The target is Immunity protein 50 from Bacteroidota, possibly a single domain of it: MNFENFYWHDAIIKNIVINRNSPGIKDEIEIEIIFPNNNERVNFIFEGVYWVKMNLNFGIIADESILQAHLLKKDDKDLINLCSLWKGNVSSVELNVYEILLNSTGGKIKIIARRFKVDKL

The starting antibody Fv, numbered sequentially along each chain, is: VH: DVQLQESGPSLVKPSQTLSLTCSVTGDSITNGFWSWIRKFPGNRLEYMGFVLDEEHIFYNPSLKSRISITRDTSKNQYYLDLNSVTTEDTATYYCANTVFGYWGQGTLVTVSA VL: DIVLTQSPATLSVTPGNSVSLSCRASQSIRKHLHWYQQKSHESPRLLIKYASTLQSGIPSRFSGSGSGTDFTLSINSVETEDFGMYFCQQSHNAHRTFGGGTKLEIK

Co-folded model of the target and the binder:
């Protein structure tokens, strides 16, 4: 399953869930998305999350649409910094850098995690 | 209360670089789309581009070879450089955050020999 | 490029009457359409965002409708301060574009 192959442009974020009930055991972020091409409603589940940054803007009456989303290369500065700080804690773990740019509000979501999966709703 | 103000020269010679500054008070430029827009004689508006951050800057394709938009978050300012100008670049230049409806007052730039 | 075609180019109206201004997109932009007013010697003023959402501080006589390719700005009971230029603008993609404008003038 390839992160880059989804129809990200103009997809709408409906919900974001950060579950902290089992820290270190089940570190997940869920993003519920409606895709524009077929109105398919899906839940993206990022598993094994080590780092997240969200710059979100609120107070606008609008659907939160996506401008673009990418799987970033392994030379990403946040990934390098994370690996430098955690050394042995992440040395045996292969991490991916997911980036989502938000069109409606001008926000950003970046997630460094082991993998993602998709559940259709 | 958010305020945007354009500053820079009002007269630029052909082939030179047009450089403008947008100073922002009342909000931080670290988030959102910070844009440059120009209005030509005859009331035609053109969206020139925006900066989201240093890694995400978007330009109007017709300007891509000549335009640069940058920011300095410590001064809460962002900038327009438009290279190799011609008389067709004569316009009123606005800085704006269009998502929130924030606009500067506009500055007329005339390109003339 | 997503082209926005505004019509009519000029609309003459007697104050107190109602008007509708049209904006047509060259492809679907869903609801990513915004309306601006610009009076002489002023900066553009956001009226309607996302096709139908009234911006804070804008009088309720302004309304917007449409989705996809066809959009309308309506002004109920035009007042003398409403005369000026009206522009639509799309934010469907990173390459934002404006319509050519409609001039609203006194009849």
């Amino acid at each position: 399953m390839n992160f880059e192959n989804f129809y990200w442009h103009d997809a709408i974020i409906k919900n974001i869930v950060i579950n902290r009930n089992s820290p270190g055991i089940k570190d997940e972020i869920e993003i519920e998305i409606i895709f524009p091409n077929n109105n398919e409603r899906v839940n993206f589940i990022f598993e094994g999350v080590y780092w997240v940054k969200m710059n979100l803007n609120f107070g606008i009456i609008a659907d939160e649409s996506i401008l673009q989303a990418h799987l970033l290369k392994k030379d990403d500065k946040d990934l390098i910094n994370l690996c430098s700080l955690w050394k042995g804690n992440v040395s045996s773990v292969e991490l991916n850098v997911y980036e989502i740019l938000l069109n409606s509000t001008g926000g950003k979501i970046k997630i460094i995690a082991r993998r993602f999966k998709v559940d259709k709703l | 209360d958010v305020q945007l103000q354009e500053s820079g020269p009002s007269l630029v010679k052909p082939s030179q670089t047009l450089s403008l500054t947008c100073s922002v008070t009342g909000d931080s430029i670290t988030n959102g789309f910070w844009s440059w827009i120009r209005k030509f004689p005859g009331n035609r508006l053109e969206y020139m581009g925006f900066v989201l951050d240093e890694e995400h800057i978007f330009y109007n394709p017709s300007l891509k070879s000549r335009i640069s938009i940058t920011r300095d978050t410590s001064k809460n300012q962002y900038y327009l450089d438009l290279n190799s100008v011609t008389t067709e670049d004569t316009a009123t230049y606005y800085c704006a955050n269009t998502v929130f409806g924030y606009w500067g007052q506009g500055t007329l730039v005339t390109v003339s020999a | 490029d997503i082209v926005l075609t505004q019509s009519p180019a000029t609309l003459s109206v007697t104050p107190g009457n109602s008007v509708s201004l049209s904006c047509r997109a060259s492809q679907s932009i869903r609801k990513h359409l915004h309306w601006y007013q610009q009076k002489s010697h002023e900066s553009p003023r956001l009226l309607i965002k996302y096709a139908s959402t009234l911006q804070s501080g804008i009088p309720s006589r302004f309304s917007g409708s449409g989705s996809g390719t066809d959009f309308t700005l309506s002004i109920n009971s035009v007042e003398t301060e409403d005369f000026g230029m009206y522009f639509c603008q799309q934010s469907h993609n990173a390459h934002r574009t404006f319509g050519g404008g409609t001039k609203l003038e006194i009849k």

All structures and effects on binding here are computed, and none has been tested by experiment.

Would light-chain R96K be considered an affinity-maturing replacement? No, it is predicted to erode affinity, so the starting design remains the reference. R96, in CDR-L3, hydrogen-bonds to target N103, whereas the lysine design cannot be placed reliably on the target. Lysine keeps the charge, which suggests that arginine's reach or its flat, hydrogen-bonding guanidinium group matters here.

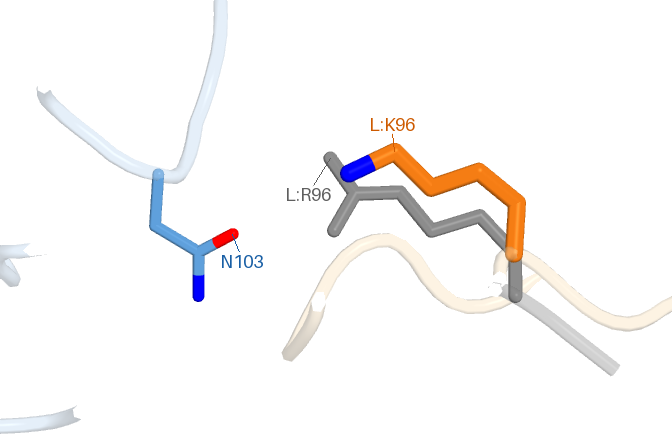
Light-chain R96K near target N103, with the old side chain gray, the new one orange and target residues blue. Here and below, any dashes link polar atoms that lie close in one sampled model; the text goes by what most predictions agree on, which may be fewer bonds.

How does a design with heavy-chain G32N and F33R plus light-chain R96I bind compared with the reference? It is predicted to bind more weakly and is set aside. In the reference's CDR-H1, G32 makes a backbone-to-backbone hydrogen bond with target G106, and F33 rests against target N103 and G106. Isoleucine cannot supply R96's side-chain hydrogen bond to target N103. The new binding mode is uncertain, and no single replacement can be blamed.

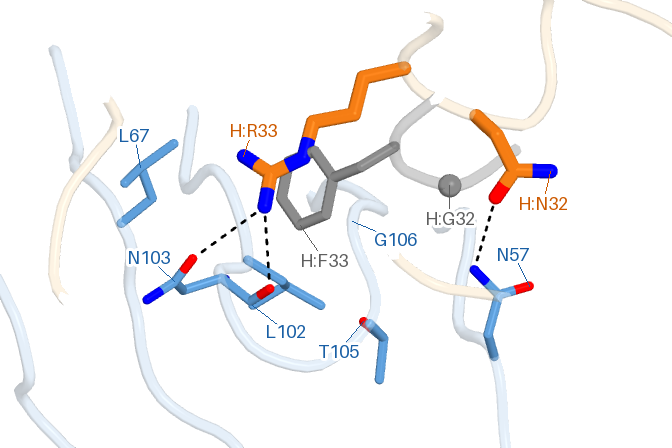
Heavy-chain G32N and F33R near target N103, T105 and G106.

Does light-chain Y50H favour binding or disfavour it? The prediction is that it favours binding, and this design becomes the reference. Y50, in CDR-L2, lies against target I60, A62 and S104 and hydrogen-bonds to the S104 backbone. The smaller histidine retains only the A62 contact, so the contacts do not explain the gain.

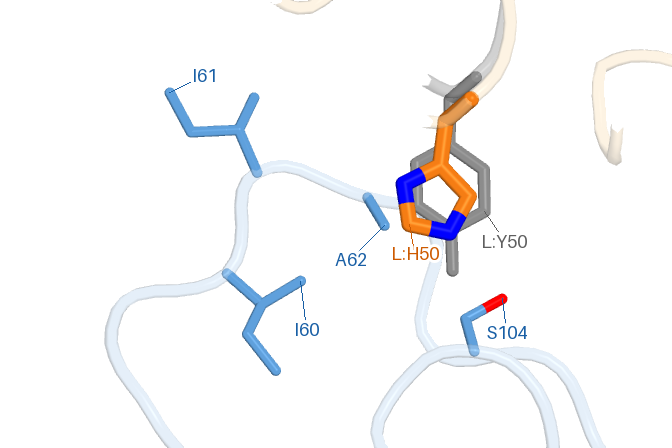
Light-chain Y50H near target I60, I61, A62 and S104.

What do heavy-chain L52W and light-chain H92L and N93D together mean for target engagement? Much stronger engagement is predicted, and all three carry forward. In CDR-H2, L52 only grazes target L101 and G106, while the broad tryptophan ring presses against both. In CDR-L3, L92 keeps histidine's contacts with target H9 and D10 and its backbone hydrogen bond to H9, adding another to target N103. D93 hydrogen-bonds to target H9, which N93 only brushed. Light-chain R30 loses its packing and backbone hydrogen bond with target D10. Fuller nonpolar packing and the added bonds plausibly outweigh that loss, but this design cannot apportion the credit.

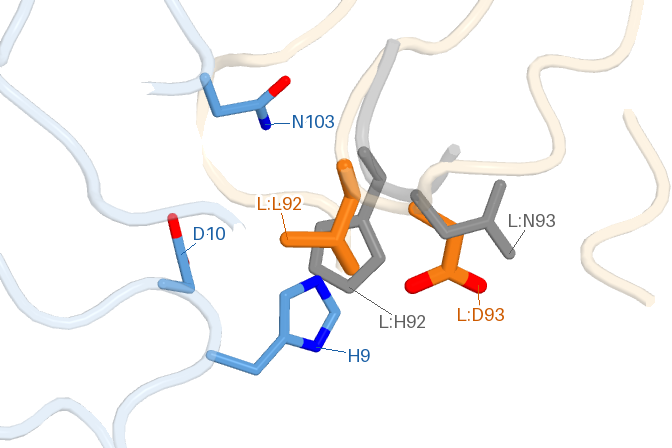
Light-chain H92L and N93D near target H9, D10 and N103.

Would heavy-chain W52F count as affinity-maturing? Yes, it is predicted to mature affinity, giving a new reference. Phenylalanine keeps tryptophan's contacts with target L101 and G106 and extends them to G107 and K108. Neighbouring heavy-chain F33 gains target L67 and N103, although light-chain A94 leaves L67. The smaller ring may sit more snugly on these strands, where glycines leave the backbone exposed.

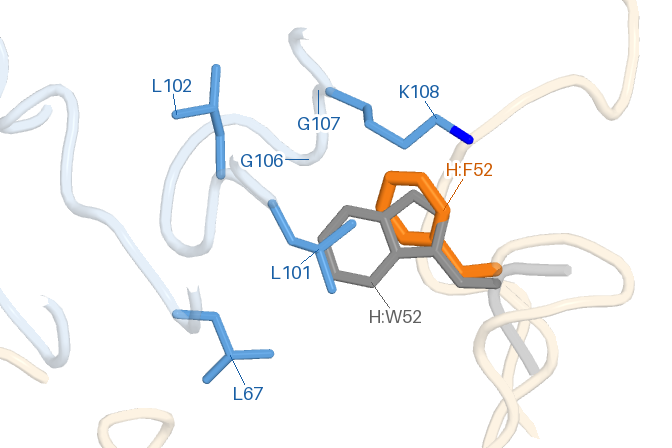
Heavy-chain W52F near target L101, G106, G107 and K108.

How does the heavy-chain F33R design compare with the reference? It is modelled as binding more weakly and is dropped. F33 covers target L67, N103 and G106; arginine trades that packing for a hydrogen bond to the N103 backbone. Heavy-chain F52 also loses target G107 and K108, though heavy-chain F58 gains target L67, Q68 and L101. A flexible, charged side chain seems a poor substitute for a ring on this partly nonpolar surface.

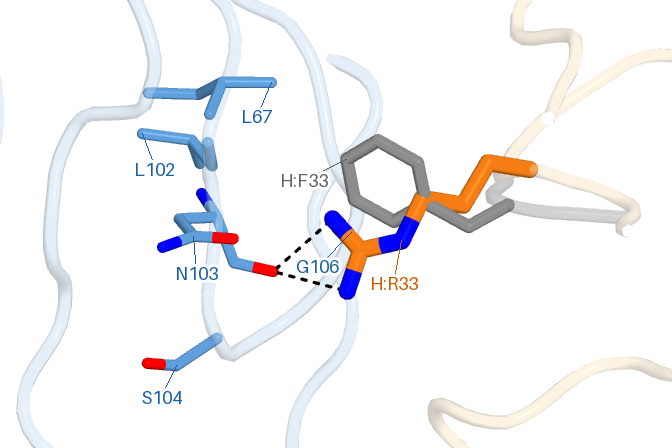
Heavy-chain F33R near target L67, N103 and G106.

Does heavy-chain F33R combined with light-chain L92H favour binding or disfavour it? The pair is predicted to disfavour it strongly, so the reference stays. R33 again exchanges ring packing for a bond to the target N103 backbone. H92 keeps the backbone hydrogen bond to target H9, but loses leucine's bond to N103 and its packing on H9 and D10. The decline exceeds that with F33R alone, suggesting that leucine suits position 92 better than histidine.

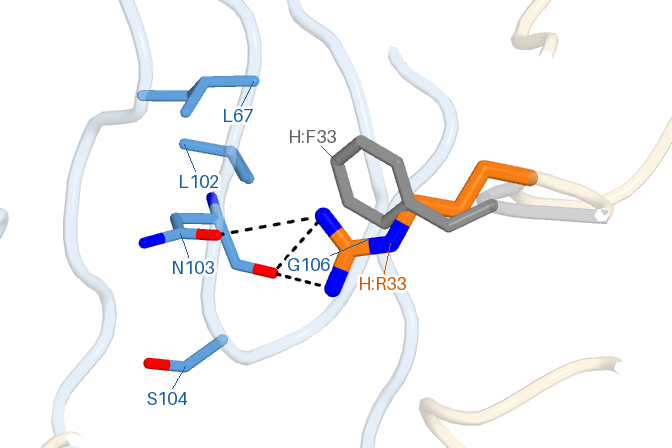
Heavy-chain F33R near target L67, N103, S104 and G106.

What follows for target engagement from heavy-chain D53Q with light-chain L92I? Much weaker engagement is expected, and neither is kept. D53, in CDR-H2, forms a salt bridge with target K108. Neutral glutamine gives this up, despite hydrogen-bonding to target N55 and the G106 backbone and touching G107 and K108. Heavy-chain F52 loses those last two contacts. I92, branched nearer the backbone than leucine, loses the bond to target N103 and the packing on H9. Either replacement could be responsible, and new hydrogen bonds evidently do not guarantee a gain.

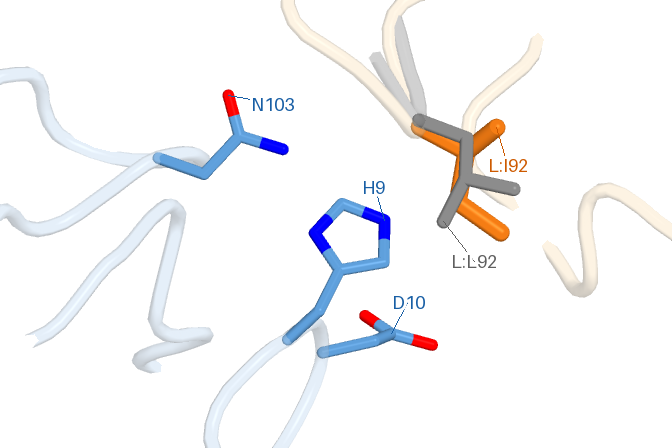
Light-chain L92I near target H9, D10 and N103.

Is heavy-chain N31K an affinity-maturing replacement? No, predicted affinity stays about flat, and N31 is retained. This CDR-H1 residue touches target N55, while the longer lysine touches target N57 instead, and heavy-chain G32 regains its backbone bond to target G106. One modest contact with a polar neighbour appears about as useful as the other.

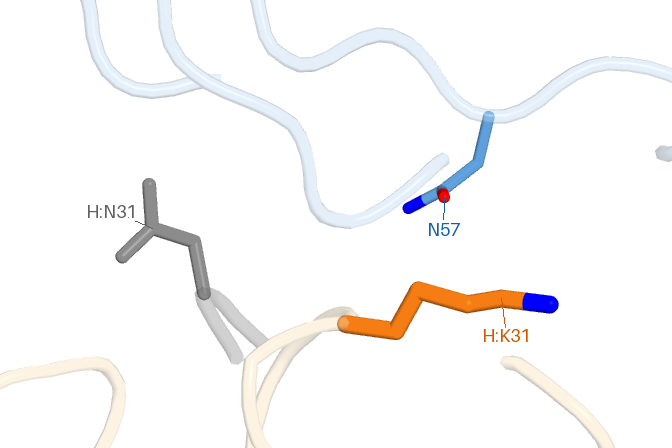
Heavy-chain N31K near target N57, with the old binder laid onto the new pose.

How does the light-chain R30Y design bind relative to the reference? It is predicted to bind more weakly and is not adopted. R30, in CDR-L1, forms salt bridges with target D10 and D63, whereas tyrosine merely skims target D10 and P36. The likely cost is leaving two acidic side chains without their positive partner.

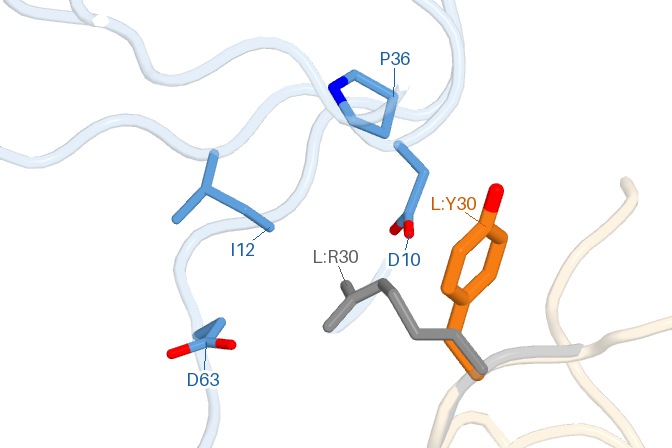
Light-chain R30Y near target D10, I12, P36 and D63.

Do heavy-chain F33Y and light-chain L92I and R96M together favour binding or disfavour it? They strongly disfavour it in the prediction, and the reference is unchanged. In the reference, all three positions contact target N103. Tyrosine adds a hydroxyl to a packed ring, isoleucine moves a branch, and methionine removes a charged hydrogen-bond donor. Disturbing one site from three sides may be the problem, but no dependable pose emerges to show which replacement matters.

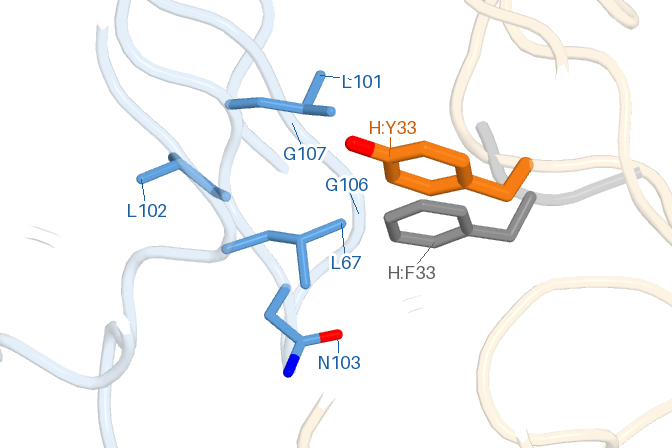
Heavy-chain F33Y near target L67, L101, N103 and G106, with the variant laid onto the earlier design's pose.

What is the consequence of light-chain D93N for target engagement? Essentially no change is predicted, so D93 stays. In the current reference it only brushes target H9 and L67, while asparagine hydrogen-bonds to H9. Since this restores the starting residue at no apparent cost, the large earlier gain probably owes more to heavy-chain L52W, light-chain H92L or both.

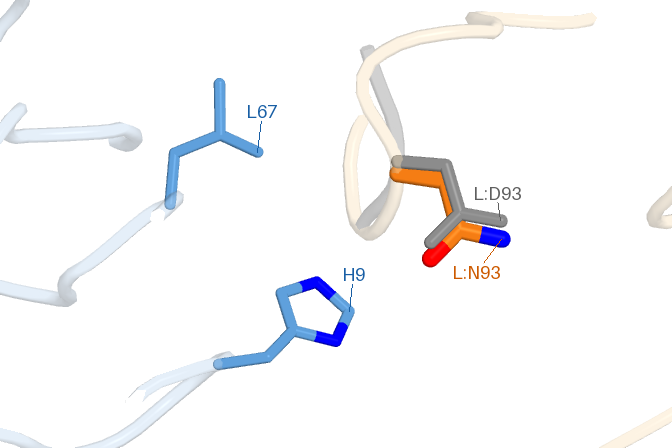
Light-chain D93N near target H9 and L67.

Would heavy-chain T30A with H56N be considered affinity-maturing? Yes, the pair is predicted to improve affinity, and this design becomes the reference. Neither T30 nor A30 contacts the target consistently. In CDR-H2, H56 hydrogen-bonds to target E99 and rests on E99 and L101. N56 keeps that bond and the L101 contact and adds a bond to target Q68, fitting an amide's ability to donate and accept. Light-chain A94 regains target L67, although heavy-chain D53 now lies near the like-charged target E99. The contacts point to H56N, but an indirect effect of T30A cannot be excluded.

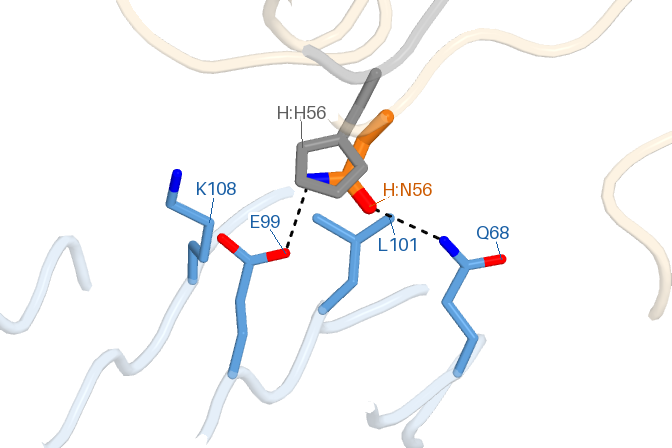
Heavy-chain H56N near target Q68, E99, L101 and K108.

How does a design with heavy-chain F52L and light-chain S91E compare with the reference? It is predicted to bind far more weakly and is discarded. Leucine keeps only target L101, giving up the ring's contacts with G106, G107 and K108. Heavy-chain F33 also loses target L101 and N103, and heavy-chain N56 its bond to target Q68. E91, in CDR-L3, preserves serine's backbone bond to target N103. Lost aromatic packing is a plausible cause, though the added charge may contribute.

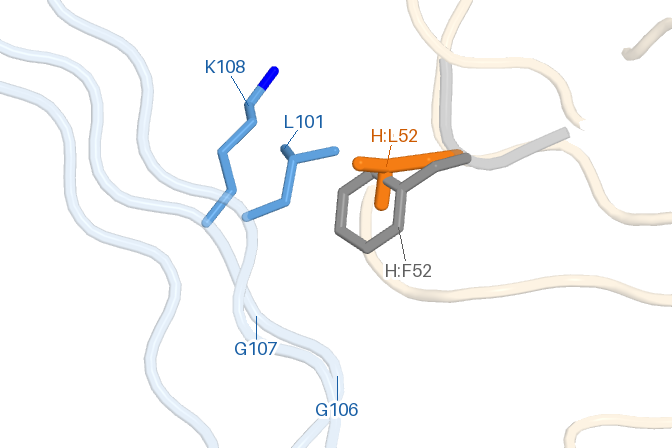
Heavy-chain F52L near target L101, G106, G107 and K108.

Does heavy-chain F50W favour binding or disfavour it? Neither, the prediction suggests, and F50 remains. This CDR-H2 residue hardly reaches target L67, while the larger tryptophan packs against it. Heavy-chain F33 and light-chain A94 already contact that leucine, so further coverage may add little.

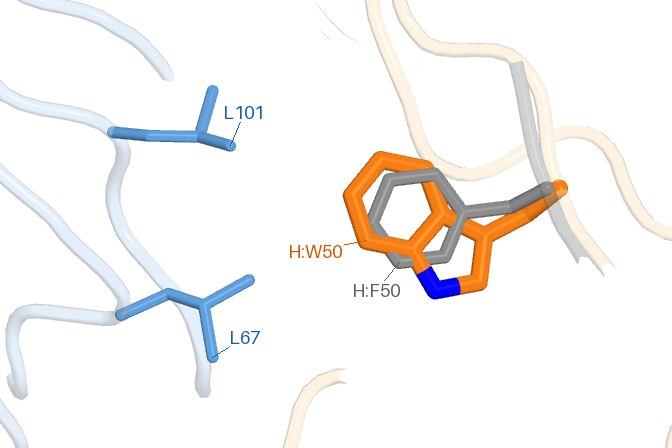
Heavy-chain F50W near target L67 and L101.

What does light-chain L92Y mean for target engagement? About the same engagement is expected, and L92 is kept. Tyrosine reproduces leucine's backbone bonds to target H9 and N103 and its packing on H9 and D10, though light-chain D93 loses a bond to H9. Both acceptable residues make this full set of contacts, while histidine and isoleucine make only part of it.

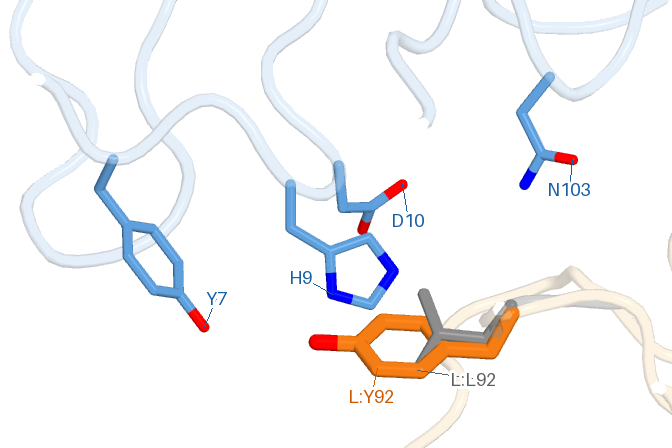
Light-chain L92Y near target Y7, H9, D10 and N103.

The best design overall carries heavy-chain T30A, L52F and H56N with light-chain Y50H, H92L and N93D. It has a confidently modelled interface and is predicted to bind far better than the start: VH: DVQLQESGPSLVKPSQTLSLTCSVTGDSIANGFWSWIRKFPGNRLEYMGFVFDEENIFYNPSLKSRISITRDTSKNQYYLDLNSVTTEDTATYYCANTVFGYWGQGTLVTVSA VL: DIVLTQSPATLSVTPGNSVSLSCRASQSIRKHLHWYQQKSHESPRLLIKHASTLQSGIPSRFSGSGSGTDFTLSINSVETEDFGMYFCQQSLDAHRTFGGGTKLEIK

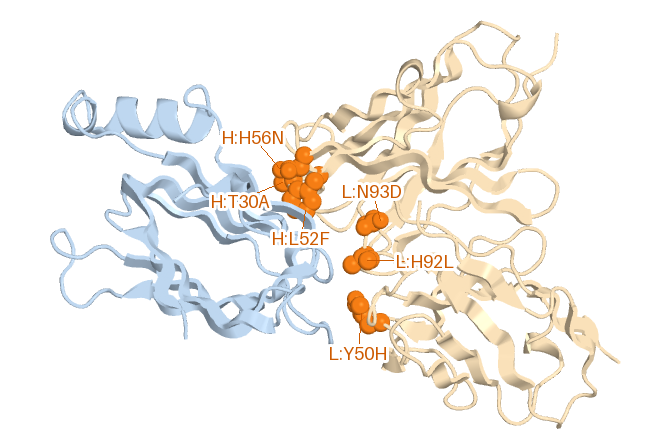
The final complex, with the target pale blue, the binder pale orange and side chains that differ from the start as orange spheres.

For this target, the predictions favour phenylalanines at heavy-chain 33 and 52, covering target L67 and the stretch from L101 to K108. They favour arginine at light-chain 96 to hydrogen-bond with target N103, and leucine or tyrosine at light-chain 92 to span target H9, D10 and N103. Light-chain 30 is best left as arginine, facing target D10 and D63, and histidine is preferred to tyrosine at light-chain 50. With less certainty, because they were changed only alongside other positions, heavy-chain 53 suits an acid opposite target K108, and heavy-chain 56 a small amide between target Q68 and E99. Heavy-chain 31 and 50 and light-chain 93 tolerate the alternatives tried. The predictions argue against arginine at heavy-chain 33, histidine at light-chain 92, giving up the salt bridges, and replacing light-chain R96, even with lysine.